# Side-chain edits in a nanobody designed against a TfoX domain

The target was a TfoX N-terminal domain-containing protein from Alphaproteobacteria, possibly represented here by a single domain. Its site was a largely hydrophobic patch of β-strands, bordered by loops and the lysine-rich ends of the chain.

Target sequence: MKGKWKQSPPELIAAFDAAIAGRPGVERRQMFGCPCAFLKGNMLSGLFQDQMMVRLSEADRAKASLEAAATPFAPGGRPMREYVVLPPEIVADKRKVGAWLKRAIAHVETMPAKKPPKTKDKA

Starting nanobody (VHH): QVQLQESGGGLVQPGGSLRLSCAASGDLSIYNQLGWYRQSPGKQRELVATIDGLGITHHVYSVKGRFTISRENAKNAWYLQMNSLKPEDTGVYYCHASLFGLLESWGQGTQVTVSS

Here is the predicted structure of the unmutated complex.
């Protein structure tokens, strides 16, 4: 069915929220209908439809591909730079998804802080 | 890639109405934000309204109550209904789609002129 956007499943949202909970400095936000996690104003992870993506260094993206069967996050064949999709079996395993989130956090911690976008002034 | 084309612009008197349409040449489900921006002469392009993948809309304060964004997934299109138009609404209107503010697509723009 072309053009149909799907909401993330409740179980995926719950797994995401559990995985990011209690991590110092990590803020949960809703961006354009999608649950996301930010650190110092930089996005580190988010949900898009049935997928969970994480933002990783180049070296960690290579490891994620080899060790976790992660794939580029490439909606419509257009890769979103630095982001990979974690397979469902990784997301369902709290220890494994947590390890990849730790790597995403470490990557994003190397970036300059950003001010968050003003959500109330935007449509 | 996804190409966007605006239509429905034109010249209208103050208090009049226009309906802008944005037609997409590809799969809109790859975006989580669809929107309309405008640019008045000598000013920067500014947001007018957005609609997200869940259908939740946002309108900037200056147009709230007068403009309504909507989408029609079956036609791979979205719209801006503009009522009670004022001269300060004059500008080039662009449709816009993005994923998290990235992977953006822009239309070429359609002129809206509100003058007596």
């Amino acid at each position: 069915m072309k053009g149909k956007w799907k909401q993330s499943p409740p179980e995926l949202i719950a797994a995401f929220d559990a995985a990011i909970a209690g991590r110092p400095g990590v803020e949960r936000r809703q961006m354009f209908g999608c649950p996301c996690a930010f650190l110092k104003g930089n996005m580190l992870s988010g949900l898009f439809q049935d997928q969970m993506m994480v933002r990783l260094s180049e070296a960690d993206r290579a490891k994620a591909s080899l060790e976790a069967a992660a794939t580029p996050f490439a909606p419509g064949g257009r890769p979103m730079r630095e982001y990979v999709v974690l397979p469902p079996e990784i997301v369902a395993d709290k220890r494994k998804v947590g390890a990849w989130l730790k790597r995403a956090i470490a990557h994003v911690e190397t970036m300059p802080a950003k001010k968050p976008p003003k959500t109330k002034d935007k449509a | 890639q996804v190409q966007l084309q605006e239509s429905g612009g034109g010249l209208v008197q103050p208090g009049g109405s226009l309906r802008l349409s944005c037609a997409a040449s590809g799969d809109l489900s790859i975006y989580n934000q669809l929107g309309w921006y405008r640019q008045s002469p000598g000013k920067q392009r500014e947001l007018v309204a957005t609609i997200d993948g869940l259908g939740i809309t946002h309108h900037v304060y200056s147009v709230k109550g007068r403009f309504t964004i909507s989408r029609e997934n079956a036609k791979n299109a979205w719209y801006l209904q503009m009522n009670s138009l004022k001269p300060e609404d004059t500008g080039v209107y662009y449709c816009h789609a993005s994923l998290f503010g990235l992977l953006e697509s822009w239309g070429q723009g359609t002129q809206v002129t509100v003058s007596s």

All structures and outcomes came from computational prediction and assessment of the interface, and none was measured. Each mutant was built from, and compared with, the best design so far, called the incumbent. Edits always refer to the binder, and numbering runs sequentially along each chain instead of following an antibody scheme.

## 1. Y31L + L99F

In the binder's CDR1, Y31 grazed target W5, F48 and R78, while L99 in CDR3 rested against target F48, F73, P75 and M80. The modelled interface deteriorated, and the starting design remained the incumbent. The mutant could not be placed reliably. Phenylalanine may have crowded a space that suited leucine, although losing the tyrosine could also have mattered.

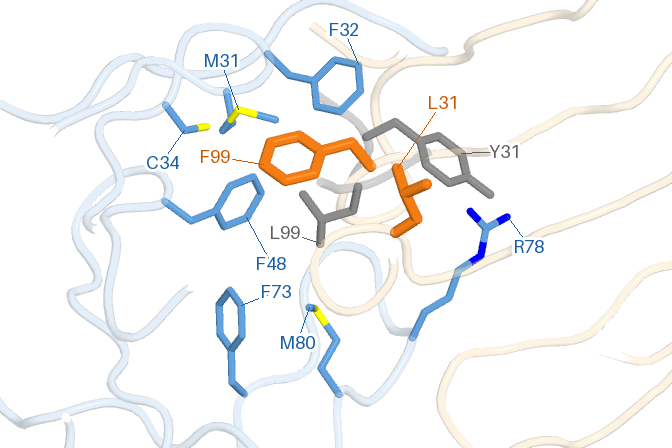
Edits L99F and Y31L near target F48, F73, R78 and M80, with old side chains gray, new ones orange and target residues blue. Throughout, dashed lines are the polar contacts of just the one model drawn; the discussion ignores those that don't recur across predictions.

## 2. S29A + L54G + L99M

Binder S29 touched target G3 and made a backbone hydrogen bond with target Q49. In CDR2, L54 met target Q7 and G33, and L99 occupied its hydrophobic niche. Together the edits caused a severe deterioration of the modelled interface. With no dependable pose, the cause remained open, though flexible methionine may have fitted the niche less well than branched leucine.

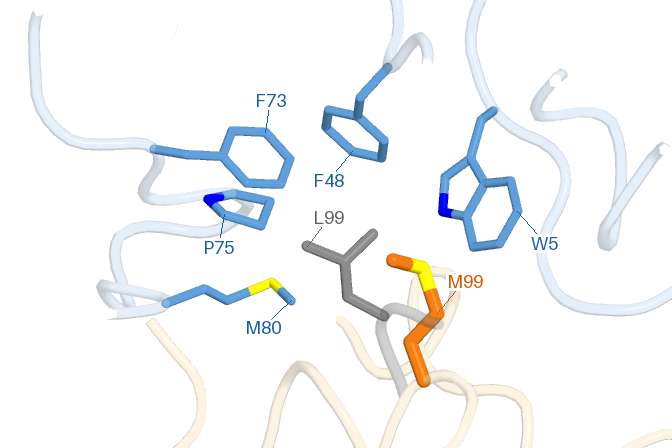
Edit L99M with target F48, F73, P75 and M80.

## 3. S29F + G53P + G101E

Binder S29 lay by target G3 and Q49, G53 skimmed target W5 and F32, and G101 only brushed target F32. The modelled interface improved, and this mutant became the incumbent.

The new F29 spread across target G3, K4 and W5, and P53 also met W5. Binder E101 touched target F38 and formed a salt bridge with target K114. Binder F100 gained target F48, and L102 gained target M43 and Y83, while L99 lost target F73 and CDR2 lost target G33. Covering the tryptophan and pairing the lysine plausibly both helped, but their shares could not be separated.

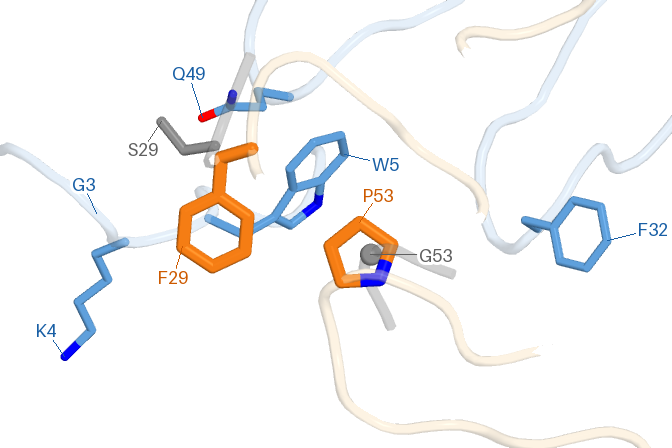
Edits S29F and G53P with target G3, K4, W5, F32 and Q49.

## 4. Q33E + L99F

Binder Q33 leaned on target F32, and L99 on target F48, P75 and M80. The modelled interface deteriorated sharply, leaving the incumbent in place. No trustworthy pose emerged. The recurrence of L99F strengthened the suspicion of crowding, but a carboxylate beside the target's phenylalanine might also have been costly.

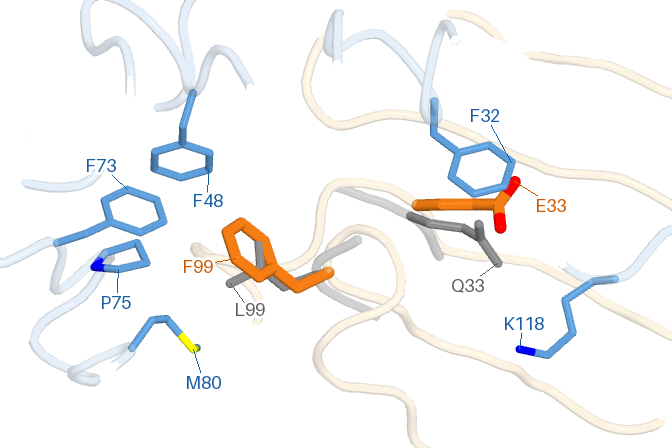
Edits L99F and Q33E with target F32, F48, F73, P75 and M80.

## 5. Q33R

This single edit replaced the CDR1 glutamine lying against target F32. The modelled interface was essentially unchanged, and the edit was not retained. Binder R33 kept F32 and added a salt bridge to target D121. Binder N32 gained a hydrogen bond to the target M31 backbone and L99 regained target F73, whereas E101 lost target F38. An exposed ion pair with a probably mobile tail may have been worth little.

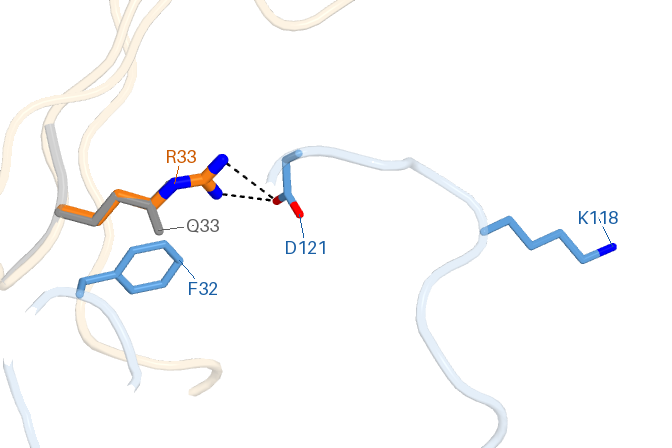
Edit Q33R with target F32, K118 and D121.

## 6. N32A + L54N + E101P

Binder N32 contacted target C34, L54 lay against target W5 and Q7, and E101 touched target F38 while pairing with K114. A large deterioration of the modelled interface followed, and the mutant was discarded. Its placement was uncertain. Proline removed the charge and constrained the CDR3 backbone, either of which could have compounded the changes in the other loops.

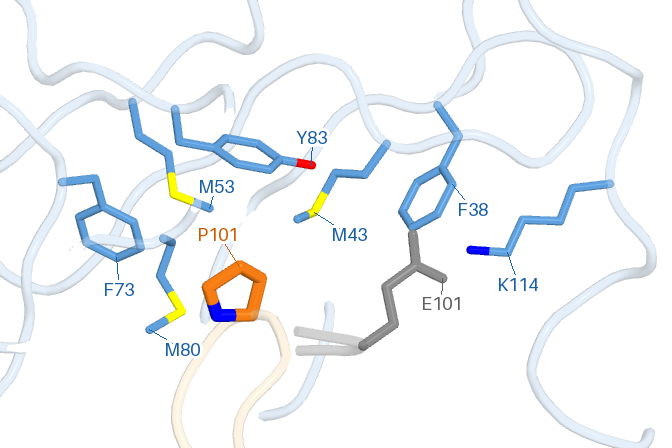
Edit E101P, laid onto the earlier design's pose, with target F38, M43, M53 and K114.

## 7. F29P + F100L + L103I

Binder F29 covered target G3, K4 and W5, and F100 sat among target M31, C34, M43, F48 and M53. At the end of CDR3, L103 was just within reach of target R78. The modelled interface deteriorated greatly, so the incumbent stood. The prediction settled on no convincing arrangement, perhaps because two well-engaged aromatic rings had been removed at once.

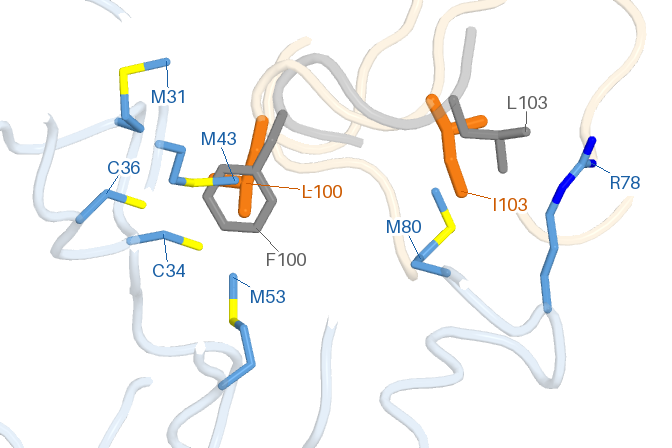
Edits F100L and L103I with target M31, C34, M43, M53 and R78.

## 8. F29S + E101S

These edits replaced the binder's ring over target G3, K4 and W5 and its glutamate beside target F38 and K114. The modelled interface deteriorated, and neither was kept. Binder S29 returned to its original contacts with target G3 and Q49, while S101 found no lasting partner. Binder F100 traded target F48 for C36, and L102 lost target M43. Since P53 remained, the result suggested that the ring, the charge or both had contributed to the gain in mutant 3.

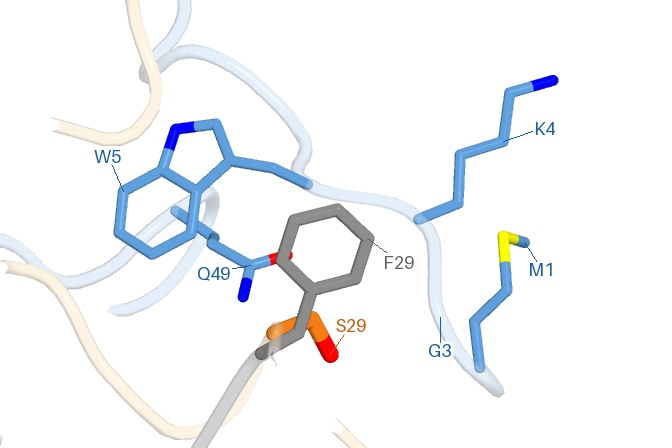
Edit F29S with target G3, K4, W5 and Q49.

## 9. L103D

In the incumbent, binder L103 made only glancing contact with target R78. Replacing it improved the modelled interface, and the mutant took over as incumbent. Binder D103 formed a salt bridge with R78 and touched target M80. Elsewhere, L99 recovered target F73 and E101 left target F38. The gain belonged to this edit alone, probably because an underused hydrophobic side chain gave way to a charge complementary to the arginine.

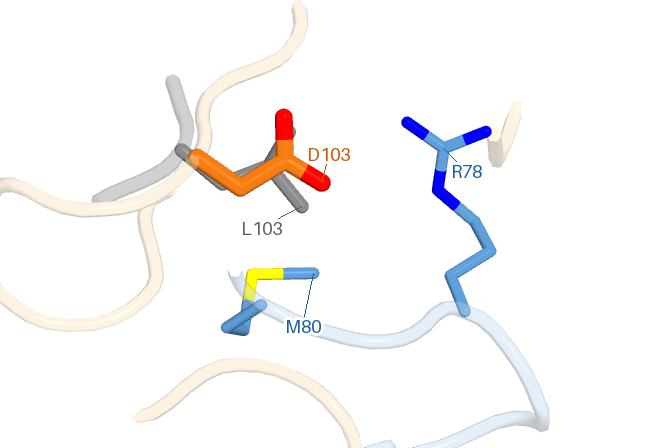
Edit L103D with target R78 and M80.

## 10. N32W + D103E

Binder N32 nestled against target F32 and C34, and D103 paired with target R78 beside M80. The modelled interface deteriorated markedly, and the mutant was dropped. No reliable pose was available to explain why. Tryptophan may have been too bulky for the asparagine's place, or the longer glutamate may have misaligned the salt bridge.

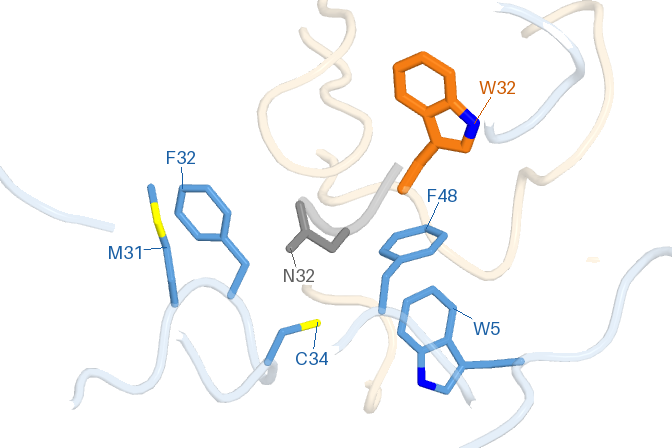
Edit N32W, laid onto the earlier design's pose, with target W5, F32, C34 and F48.

## 11. I30V + Q33R

Binder I30 rested on target P75 and G76, and Q33 on target F32. This pair improved the modelled interface and was carried forward. Binder V30 kept P75, and R33 kept F32 without a salt bridge. Binder N32 gained a hydrogen bond to the target M31 backbone, D52 met target F32, and F100 reached target C36. The smaller valine may have let the loops settle closer. However, Q33R had been neutral only in an earlier background, so valine could not take sole credit.

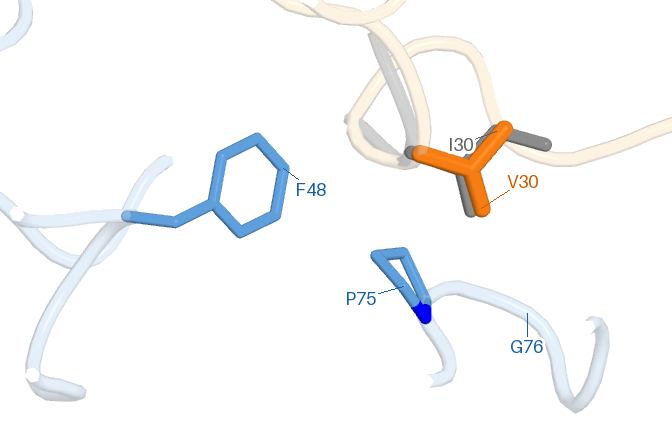
Edit I30V with target F48, P75 and G76.

## 12. F29Y + R33T + L99S

Binder F29 lay along target G3, K4 and W5, with a backbone hydrogen bond to Q49. Binder R33 touched target F32, and L99 met target F48, F73, P75 and M80. The modelled interface deteriorated steeply, and the incumbent was retained. The binding geometry was left unresolved. A small, polar serine in the leucine's hydrophobic niche was a plausible cause, though the other edits could have contributed.

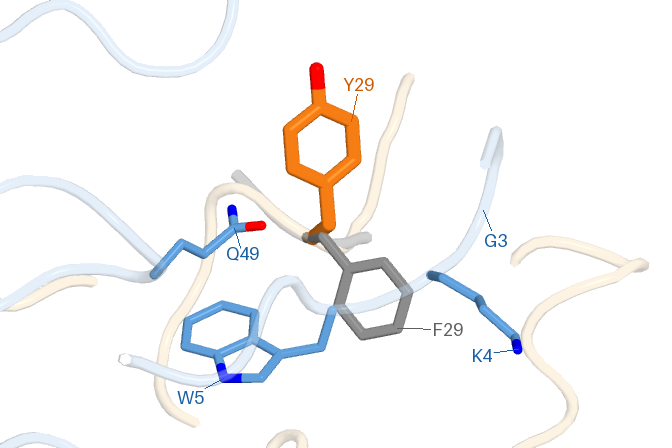
Edit F29Y, laid onto the earlier design's pose, with target G3, K4, W5 and Q49.

## 13. L28I + L34M + L54G

Neither L28 nor L34 in the binder's CDR1 touched the target consistently, while L54 contacted target Q7. The modelled interface improved, making this the new incumbent. None of the new residues made a steady contact. Instead, binder D27 gained contact with target K2 and a hydrogen bond to the G3 backbone, and V30 reached target G76. The effect was presumably indirect, through loop shape. It also suggested that L54G had not by itself undermined mutant 2.

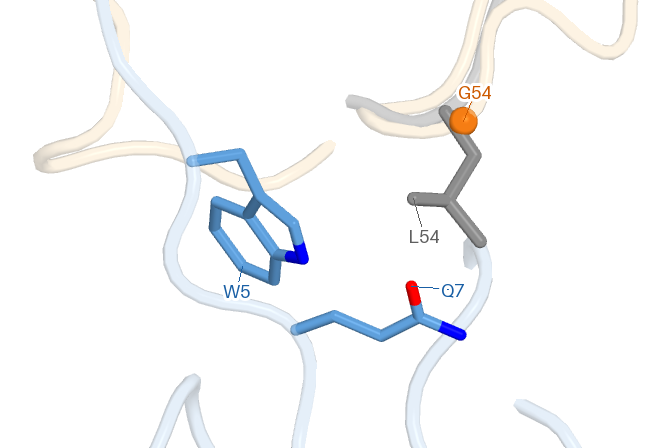
Edit L54G with target W5 and Q7.

## 14. V30G + L102V

Binder V30 sat on target P75 and G76, while L102 spanned target M43, F73, M80 and Y83. Shortening both made the modelled interface deteriorate substantially, and the edits were rejected. Binder G30 merely skirted target F48, P75 and G76, and V102 retained only target M80. Binder D27 lost its hold on the target's N-terminus, and L99 lost target F73. Both replacements were probably too small to fill their sites.

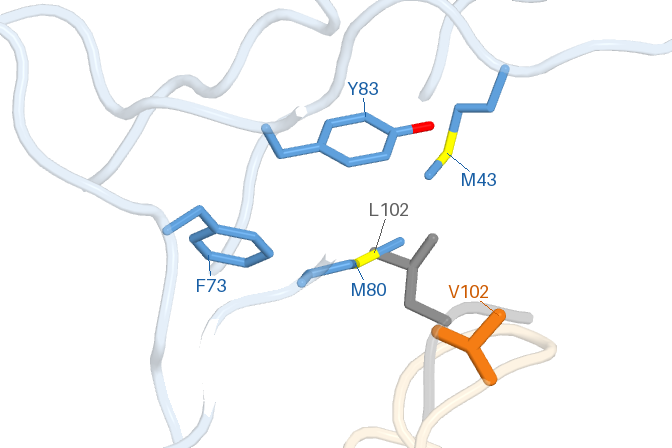
Edit L102V with target M43, F73, M80 and Y83.

## 15. D27G + D52E + L102I

Binder D27 engaged target K2 and the G3 backbone, D52 touched target F32, and L102 met target M43, F73, M80 and Y83. The modelled interface deteriorated heavily, so the incumbent stayed. The pose shifted: binder G27 had no stable contact, and F29 came away from target G3, K4 and W5. Binder E52 kept target F32, while I102 exchanged target F73 for M53. Losing the aspartate may have released the target's N-terminus, or isoleucine's different branching may have displaced CDR3.

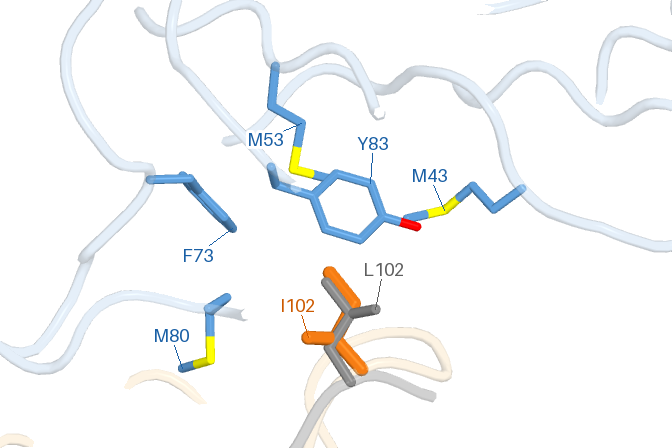
Edit L102I with target M43, M53, F73, M80 and Y83.

## 16. Y31I + L102P

Binder Y31 lightly touched target W5 and F48, and L102 filled the space by target M43, F73, M80 and Y83. The modelled interface again deteriorated severely, with no change of incumbent. No credible pose was obtained. Proline probably lacked leucine's reach and may have distorted CDR3, while the tyrosine might have supported CDR1 despite its sparse contacts.

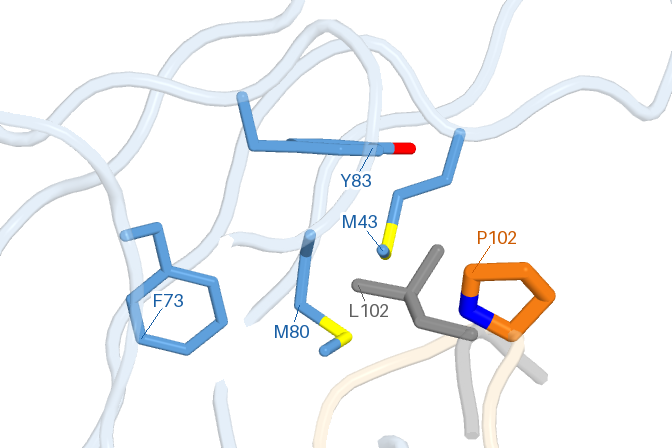
Edit L102P, laid onto the earlier design's pose, with target M43, F73, M80 and Y83.

## 17. D52G + F100W + E101Q

Binder D52 touched target F32, F100 sat among target M31, C34, C36, M43, F48 and M53, and E101 paired with target K114. The deterioration of the modelled interface was large, and the mutant was set aside. Binder W100 stayed in the pocket, losing target C36 but adding F32, F73 and a hydrogen bond to the M31 backbone. Binder G52 only grazed target A123, and Q101 target P117. The lost salt bridge and CDR2 contact may have outweighed the new interactions, or the larger ring may have strained the fit.

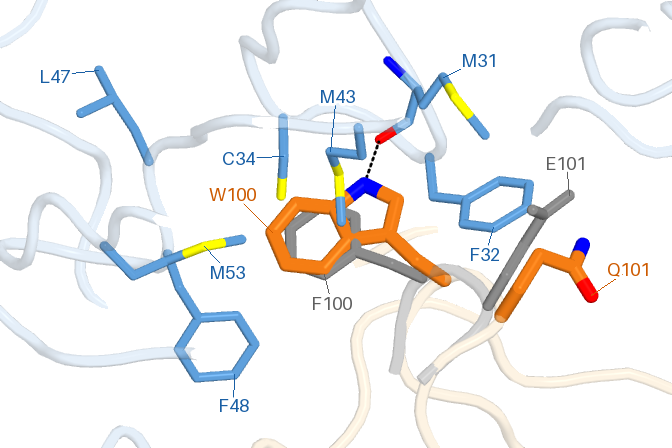
Edits F100W and E101Q with target M31, F32, C34, M43, F48 and M53.

## 18. H58Y + S98V + E101F

In CDR2, binder H58 contacted target K122. In CDR3, S98 brushed target F32 and E101 paired with target K114. The modelled interface deteriorated strongly, and the incumbent held. The mutant could not be positioned with confidence. Removal of the glutamate's charge again offered a possible explanation, although the other two edits were never tested separately.

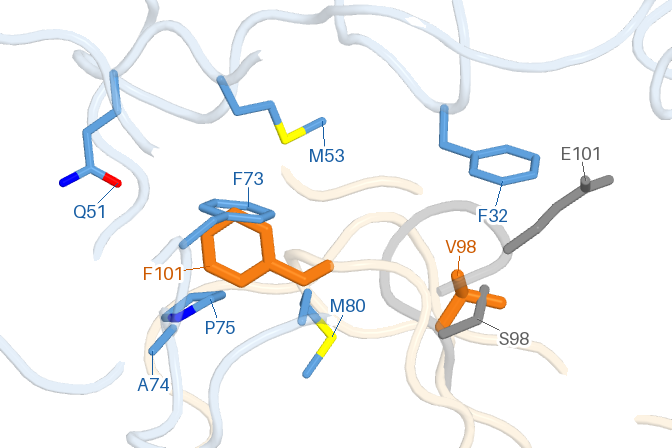
Edits E101F and S98V, laid onto the earlier design's pose, with target F32, M53, F73 and M80.

## The resulting design

Mutant 13 was the best design overall, carrying L28I + S29F + I30V + Q33R + L34M + G53P + L54G + G101E + L103D. Its modelled interface was greatly improved over the start and was predicted with confidence.

Final sequence: QVQLQESGGGLVQPGGSLRLSCAASGDIFVYNRMGWYRQSPGKQRELVATIDPGGITHHVYSVKGRFTISRENAKNAWYLQMNSLKPEDTGVYYCHASLFELDESWGQGTQVTVSS

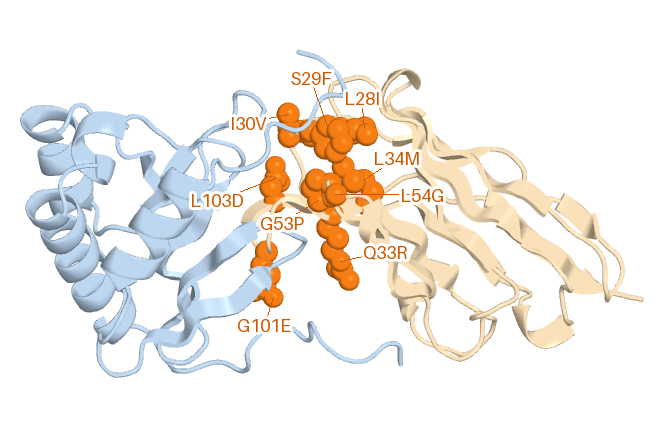
The final complex, with the target pale blue, the binder pale orange and side chains that differ from the start as orange spheres.

## What the predictions favored

The predictions favored a hydrophobic CDR3 core. Binder F100 filled the pocket around target M31, C34, C36, M43, F48 and M53, flanked by L99 against target F48, F73, P75 and M80 and by L102 against target M43, F73, M80 and Y83. Every mutant that altered these three residues fared worse, although each carried other edits too.

Beside this core, the models preferred acidic side chains facing basic ones: binder E101 for target K114, and D103 for target R78. The latter was the only improvement traced to a single edit.

Around the rim, they favored binder F29 and P53 against target W5, D27 at the target's N-terminus, a compact hydrophobic residue at binder position 30 against target P75, and N32 beside target F32 and C34. On this evidence, a design should avoid resizing the core side chains, removing the paired charges, or counting on added contacts alone to raise predicted affinity.